Mutating an antibody Fv against Buchnera phosphopantetheine adenylyltransferase

A surface rich in lysine, arginine and asparagine is difficult to bind, because each polar group that a binder covers loses its water and needs a partner in exchange. Such a surface, spread over helices and loops, formed the site on phosphopantetheine adenylyltransferase from Buchnera aphidicola subsp. Acyrthosiphon pisum. All structures and outcomes reported here were computed, and no affinity was measured.

Target sequence: MNKTAIYPGTFDPITYGHLDIITRATKIFDSITIAISNNFTKKPIFNLKERIELTRKVTLHLKNVKKILGFNDLLANLAKKEKANILIRGVRTIFDFDYEIKLAAINKQIYPDLDSIFLLSSKEVSFISSSFVKEIAKYKGDIKPYLPKEAHSALLRKLNNDSIK

Starting Fv: VH: EVQLQQSGPELVQPGASVKISCKTSGYTFDDLVYHWVKQSHGKSLEWIGGIKLDKGSTSYKQSFKDKATLTVDKSSSTAYMELNSLTSEDSAVYYCATNYFAYWGQGTLVTVSA VL: DILLTQSPAILSVSPGERVSFSCRASQSIGVYLHWFQQRINGSPRLLIEYAYYSESGIPSRFSGSGSGTDFTLTINSVESEDIADYYCQQTYSKTWTFGSGTKLEIK

Predicted structure:
């Protein structure tokens, strides 16, 4: 059975935590769509176009990543439109899992052919979030261990430009 | 590609003022910043200050605060630097550059003498 | 202000040789150090940003290294078109500064 999987997130920017999940997903699925949320309430540091381009550059070496797109809709509706049956979710802790189970139930009610699959980050990158990395970078801390090259340079540029008032 | 076109060379007398322009075309930056850099003959580069196109916010090197005034015209994507009370020490090539110094203008030669 | 000291002032090398440019900061600047090339009668050109990330279109013979106070730009096999002045720049502080430059000559 050849199924299309969607990995949704904000990716502001893409981190090694995200890349770990994507890489694990390529070992399971032949076709992965990375879906980037265009939700203004998160107030991302990168606009949607920037986040798509960074994600594309970082995942060029992953042949199973077939599409990178932006969306502003319910995940279940996006999955239906893309004719995808699998929604990939990254889980860092058991605490996250309670929320994700409820969301998966709602998504399946909207789109019955959709299943949610939960992937655990490796312990080396499980703590990495875009918010954590941005906080370190705000104080000029070393973020090289947390971001792929393209995302690292882009974040430094973004924050350095913002230092002119 | 991004291009910065600066105004032409200036020959001015001591005590005068000069206004240099820097017009940007083809840029893709969301929050465009213009930086101005001085290069005296045979010397290194010296940052003068920067200005944001969107809000006109400025930052100056302390030694240039009373020498240079940076302004922008948002509608034409043009930055300006005015140098006042010119002396021979102000004779130099002046560059504008964008965010991250990724793109530079061609330079404007200012010569202060009789 | 953060002082950037470049050494030596002049490097004279033969084509195909490996050459290294040194930049030392008066205080730690993390990786907020950038390298520029300026050919005769030309504008500065960004080569390396944030110590070691090459700009698009820069030949692979150029590389950067270092963090903190000591930084190096390396050309692993010098070509005749590399004749230029080379400058480092820091963007760690709010007042951005450039080094004094190193002139590369080819013999």

Numbering runs sequentially along each chain and follows no antibody scheme. Binder residues are marked heavy or light, and unmarked residues belong to the target. Each trial was made on, and compared with, the best design so far, called the baseline.

Trial 1 made heavy Y100F in CDR-H3, where the tyrosine lay against R157. The result was a predicted gain, and it became the baseline. The phenylalanine touched both R157 and N160, and heavy V33 and heavy H35 gained contacts with N161. Removing the hydroxyl probably let the ring settle without having to accommodate a polar group.

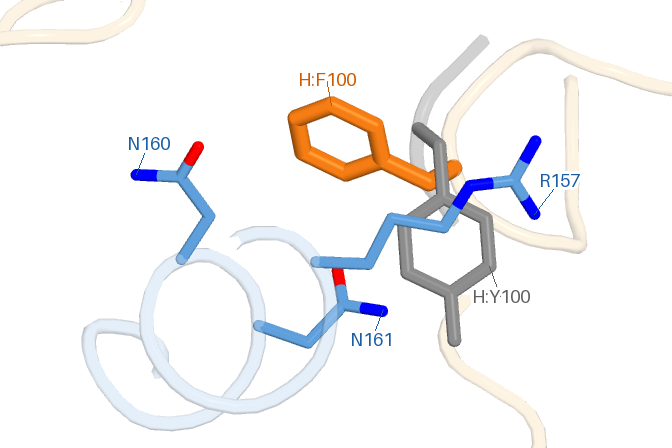
Heavy Y100F beside R157, N160 and N161, with the old side chain gray, the new one orange and target residues blue. In every panel, a dashed line is a polar contact in that particular model; a bond that most other predictions lack is treated as absent in the text.

Trial 2 combined heavy N99L and heavy A102L in CDR-H3 with light V31T in CDR-L1. Heavy N99 had hydrogen-bonded to R157, while heavy A102 grazed R157 and light V31 grazed L156. A large predicted loss followed. Both leucines only brushed R157, the threonine made no steady contact, and light Y50 lost its bonds to the target backbone. Added nonpolar bulk beside the arginine may have been responsible, though no mutation was isolated.

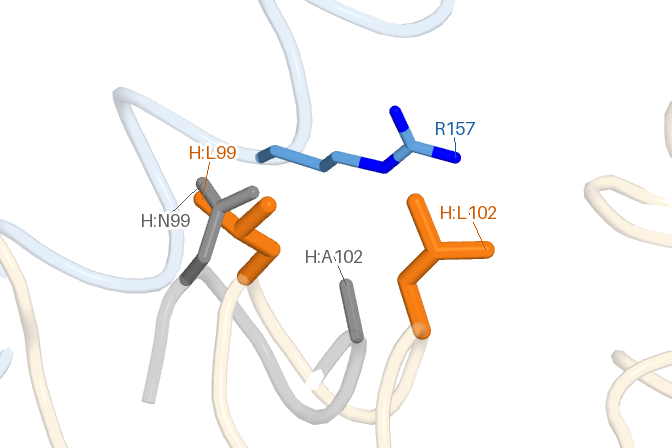
Heavy N99L and heavy A102L near R157.

In trial 3, heavy L32E replaced a CDR-H1 leucine that had no steady target contact. The prediction was essentially unchanged, and the baseline stayed. The glutamate also found no partner, which probably explained why the new charge mattered so little.

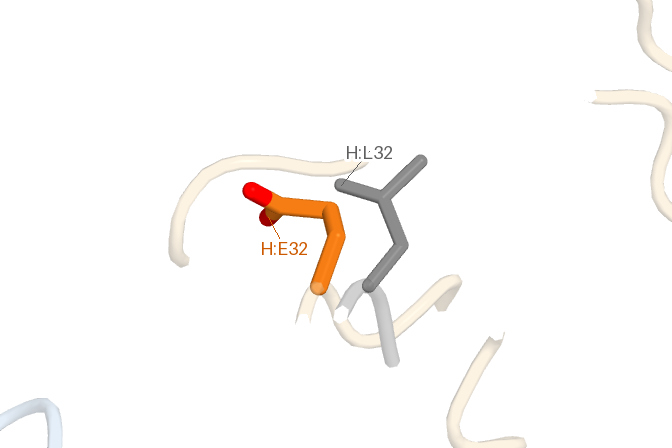
Heavy L32E, with no target residue close enough to be drawn.

Trial 4 tested heavy F29L, at another CDR-H1 position without steady contact. The variant performed about as well as the baseline in silico and was not kept. The leucine merely skimmed E50, apparently too lightly to matter.

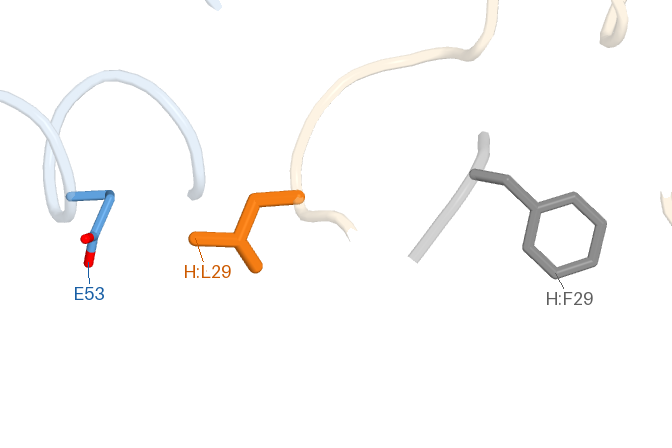
Heavy F29L near E53, with the old binder laid onto the new pose.

Trial 5 paired light G30K in CDR-L1 with light Y53L in CDR-L2. The glycine had no steady contact, whereas the tyrosine rested on K149 and H152 and hydrogen-bonded to the latter. The pair outperformed the baseline in silico and was carried forward. The lysine lay along K140 and bonded to its backbone, and the leucine touched H152 and S153. That backbone bond may have outweighed the cost of bringing two lysines together, but the trial could not apportion credit.

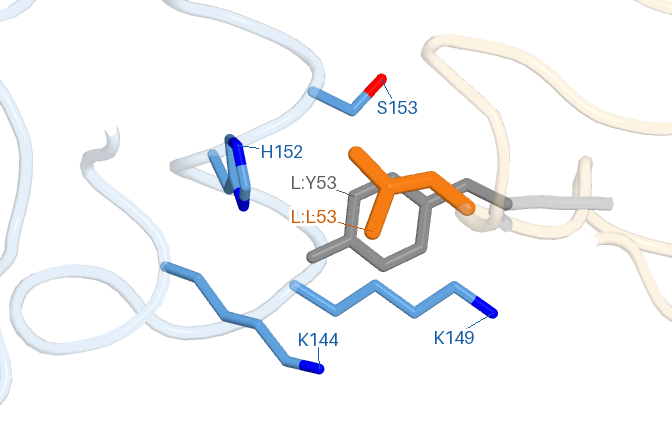
Light Y53L among K144, K149, H152 and S153.

Trial 6 introduced heavy F29P and heavy N99G. In the current baseline, heavy F29 leaned on K49, E50 and E53, and heavy N99 only grazed R157. There was no clear predicted change, and neither mutation was kept. The proline had no steady contact, while the glycine backbone bonded to R157. Either both old side chains were dispensable or the effects cancelled.

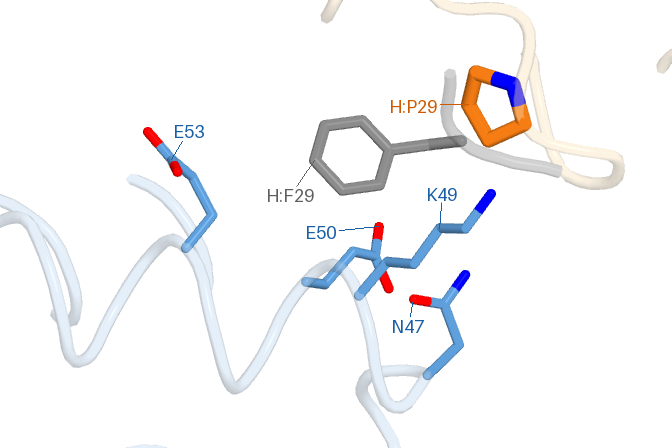
Heavy F29P near N47, K49, E50 and E53.

Trial 7 combined heavy F100V with light Y52R in CDR-L2 and light Y92D in CDR-L3. The three rings had covered R157 and N160, K144 and H152, and K140, respectively. This design underperformed by a wide margin in silico. The valine still reached R157 and N160, and the aspartate formed a salt bridge with K140, but the arginine sat close to the like charge of K144. Repulsion and the loss of aromatic surface were both plausible causes.

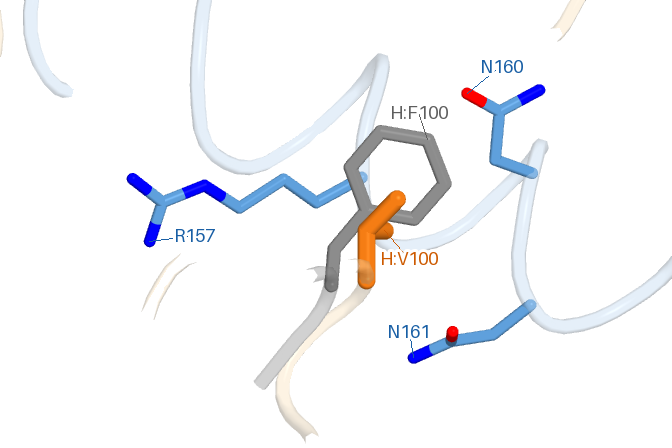
Heavy F100V beside R157, N160 and N161.

Trial 8 brought together heavy F29P, heavy L32E and, in CDR-L3, light K94L. Of the old residues, only heavy F29 had steady contacts, with K49, E50 and E53. The combination gave a predicted gain and became the baseline. The leucine packed against S163, the proline brushed N47 and E50, and the glutamate remained unpartnered. Heavy Y27 also engaged N47 and K49, and heavy V33 reached I164. Since both heavy mutations had appeared in neutral trials, light K94L was a plausible contributor, although it was not tested alone.

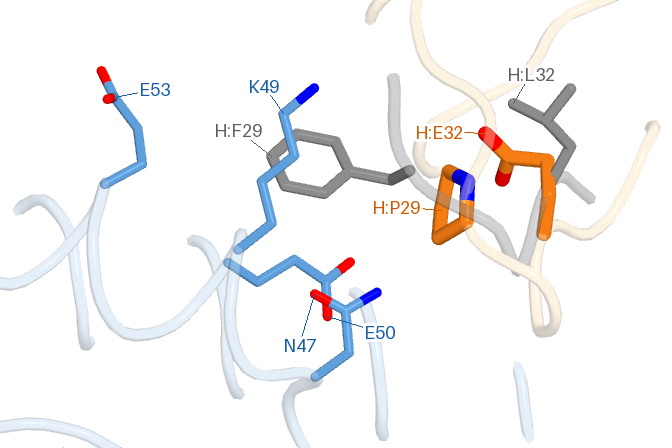
Heavy F29P and heavy L32E near N47, K49, E50 and E53.

In trial 9, light Y32N replaced a CDR-L1 ring that lay against K140 and N160. This single mutation caused a large predicted loss. The asparagine made no steady contact, and heavy-chain contacts with N161, I164 and K165 were lost too. The short amide probably could not span the gap that the tyrosine had filled.

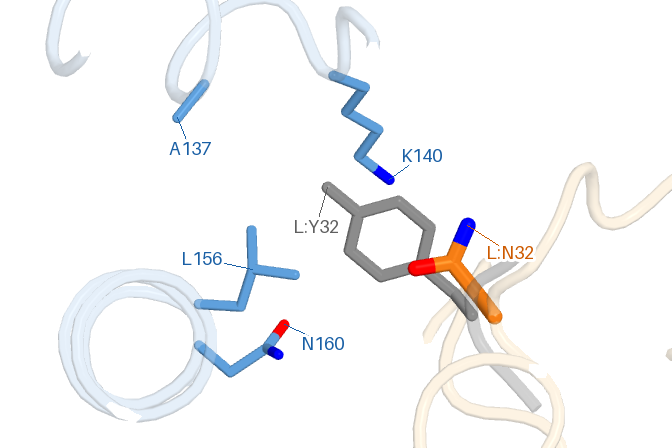
Light Y32N near A137, K140, L156 and N160.

Trial 10 joined heavy N99Y to light L53Q. The asparagine had touched and hydrogen-bonded to R157, and the leucine had rested on H152. In silico, the variant fell far below the baseline. The tyrosine touched R157 without a hydrogen bond, and the glutamine met K149 and H152. Because glycine had seemed tolerable at heavy 99, crowding was a likelier explanation than the missing bond, though the glutamine could also have contributed.

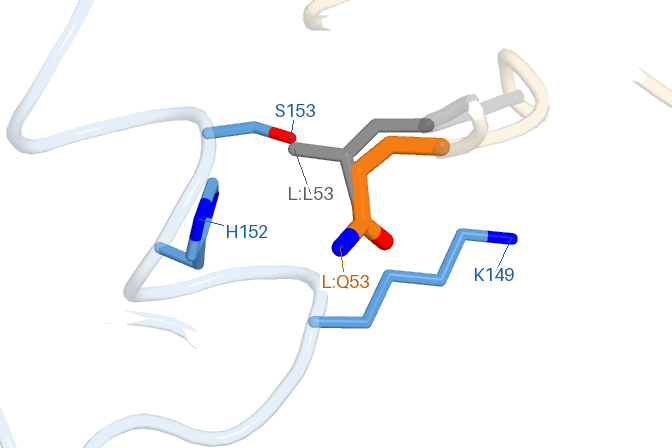
Light L53Q beside K149, H152 and S153.

Trial 11 made light L53Y, restoring the original residue in place of the leucine on H152. The predicted outcome was about level, so the leucine stayed. The tyrosine regained its contact with K149 and its hydrogen bond to H152, to no evident benefit. The position seemed to accept either residue, which pointed to light G30K as the likelier source of the gain in trial 5.

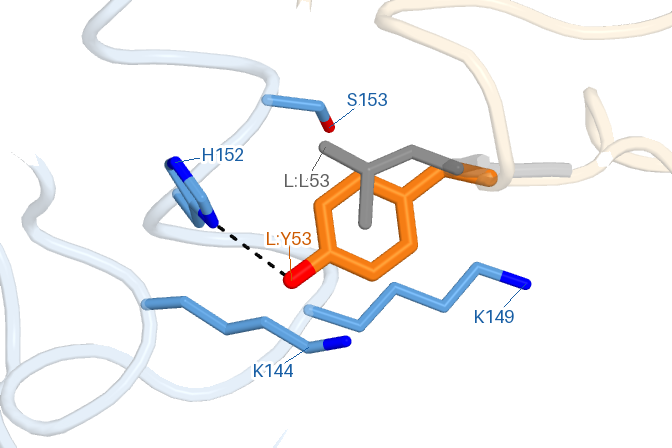
Light L53Y among K144, K149, H152 and S153.

Trial 12 made heavy F100Y, returning the hydroxyl to a ring that now touched R157, N160 and N161. The predicted loss was large. The tyrosine hydrogen-bonded to N160 but no longer packed on N161, and heavy V33 and heavy S59 lost contacts with I164 and K165. In agreement with trial 1, the hydroxyl seemed to cost more in fit than its bond repaid.

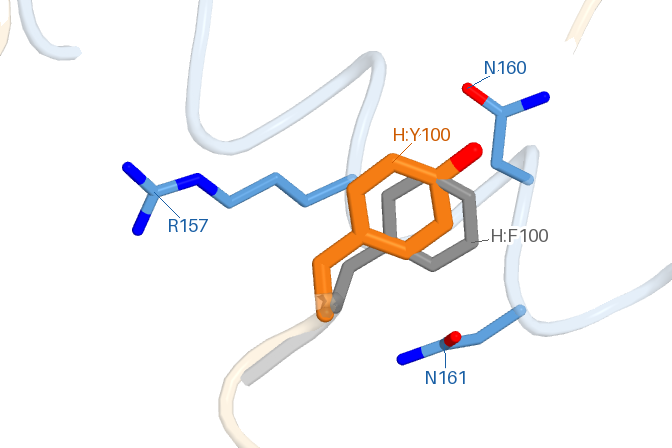
Heavy F100Y beside R157, N160 and N161.

Trial 13 replaced the same ring, with the same three neighbors, through heavy F100Q. The variant underperformed in silico. The glutamine touched R157 and N160 and bonded to N161, while heavy H35 lost its own bond to N161. A flexible amide was probably a poor substitute for a flat, nonpolar face.

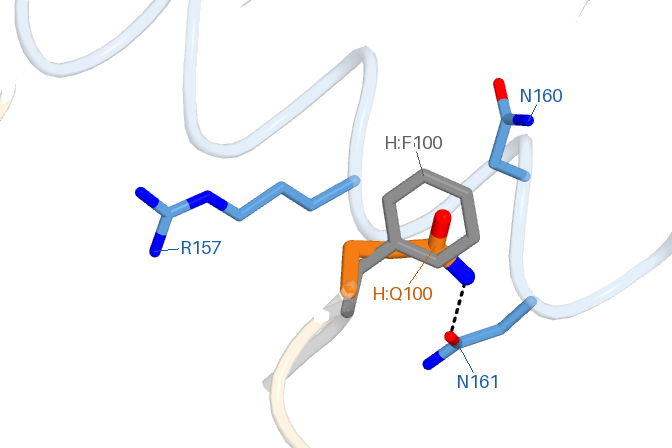
Heavy F100Q beside R157, N160 and N161.

Trial 14 combined heavy T58I in CDR-H2 with light Y32H and light L94M. The threonine had grazed I164 and K165, the tyrosine had covered K140 and N160, and the leucine had rested on S163. The outcome was a predicted loss. The isoleucine remained marginal, the histidine retained only K140, and the methionine just brushed S163 and I164. Reduced reach at light 32 would fit trial 9, but the mutations were not separated.

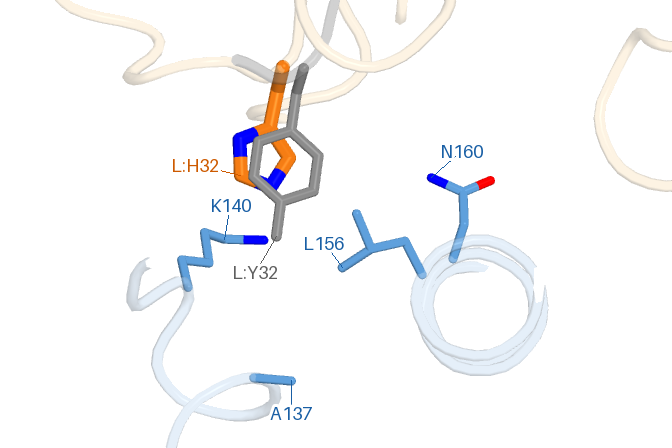
Light Y32H near A137, K140, L156 and N160.

Trial 15 restored the starting light chain through light K30G, light L53Y and light L94K, replacing residues that touched K140, H152 and S163, respectively. This design underperformed the baseline in silico. The tyrosine again engaged K149 and H152, but neither the glycine nor the lysine made steady contact. As light L53Y alone had been neutral, the loss probably arose at light 30, light 94 or both.

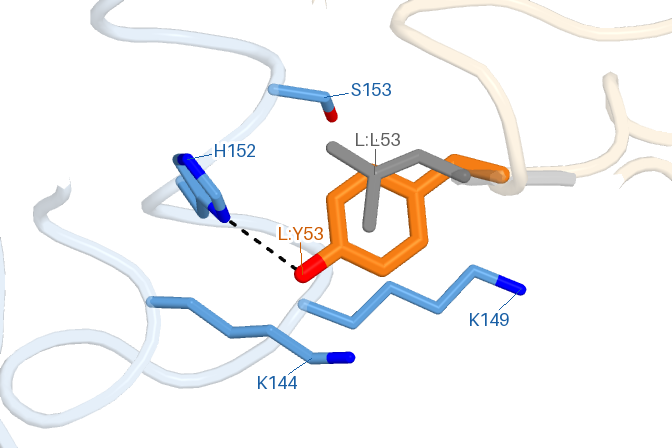
Light L53Y among K144, K149, H152 and S153.

The best design was that of trial 8, which far outperformed the start in silico and had a confidently predicted interface. It carried heavy F29P, heavy L32E, heavy Y100F, light G30K, light Y53L and light K94L.

Final Fv: VH: EVQLQQSGPELVQPGASVKISCKTSGYTPDDEVYHWVKQSHGKSLEWIGGIKLDKGSTSYKQSFKDKATLTVDKSSSTAYMELNSLTSEDSAVYYCATNFFAYWGQGTLVTVSA VL: DILLTQSPAILSVSPGERVSFSCRASQSIKVYLHWFQQRINGSPRLLIEYAYLSESGIPSRFSGSGSGTDFTLTINSVESEDIADYYCQQTYSLTWTFGSGTKLEIK

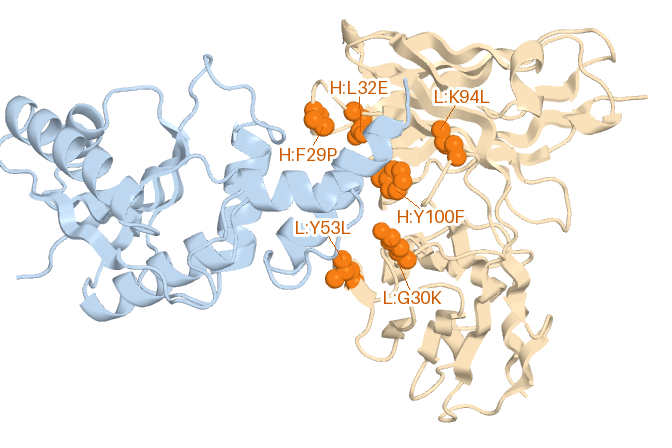
The final complex, with the target pale blue, the binder pale orange and side chains that differ from the start as orange spheres.

The predictions favored aromatic rings laid across this target's polar side chains. The clearest cases were phenylalanine at heavy 100, against R157, N160 and N161, and tyrosine at light 32, against K140 and N160. Less directly, they supported lysine at light 30 for the K140 backbone, leucine at light 94 against S163, and a small residue at heavy 99. Heavy 29, heavy 32 and light 53 appeared more permissive.

Several unmutated residues also carried the modelled interface, though their importance went untested. Light E49 and light E55 formed salt bridges with R157, light Y50 and light T91 bonded to N160, and heavy H35 bonded to N161. Heavy V33, heavy W47, heavy K52 and heavy S59 surrounded I164.

The predictions argued against polar groups at heavy 100 and shorter side chains at light 32 and, more tentatively, against bulk at heavy 99 and positive charge near K144. A new hydrogen bond or salt bridge did not by itself ensure a predicted gain.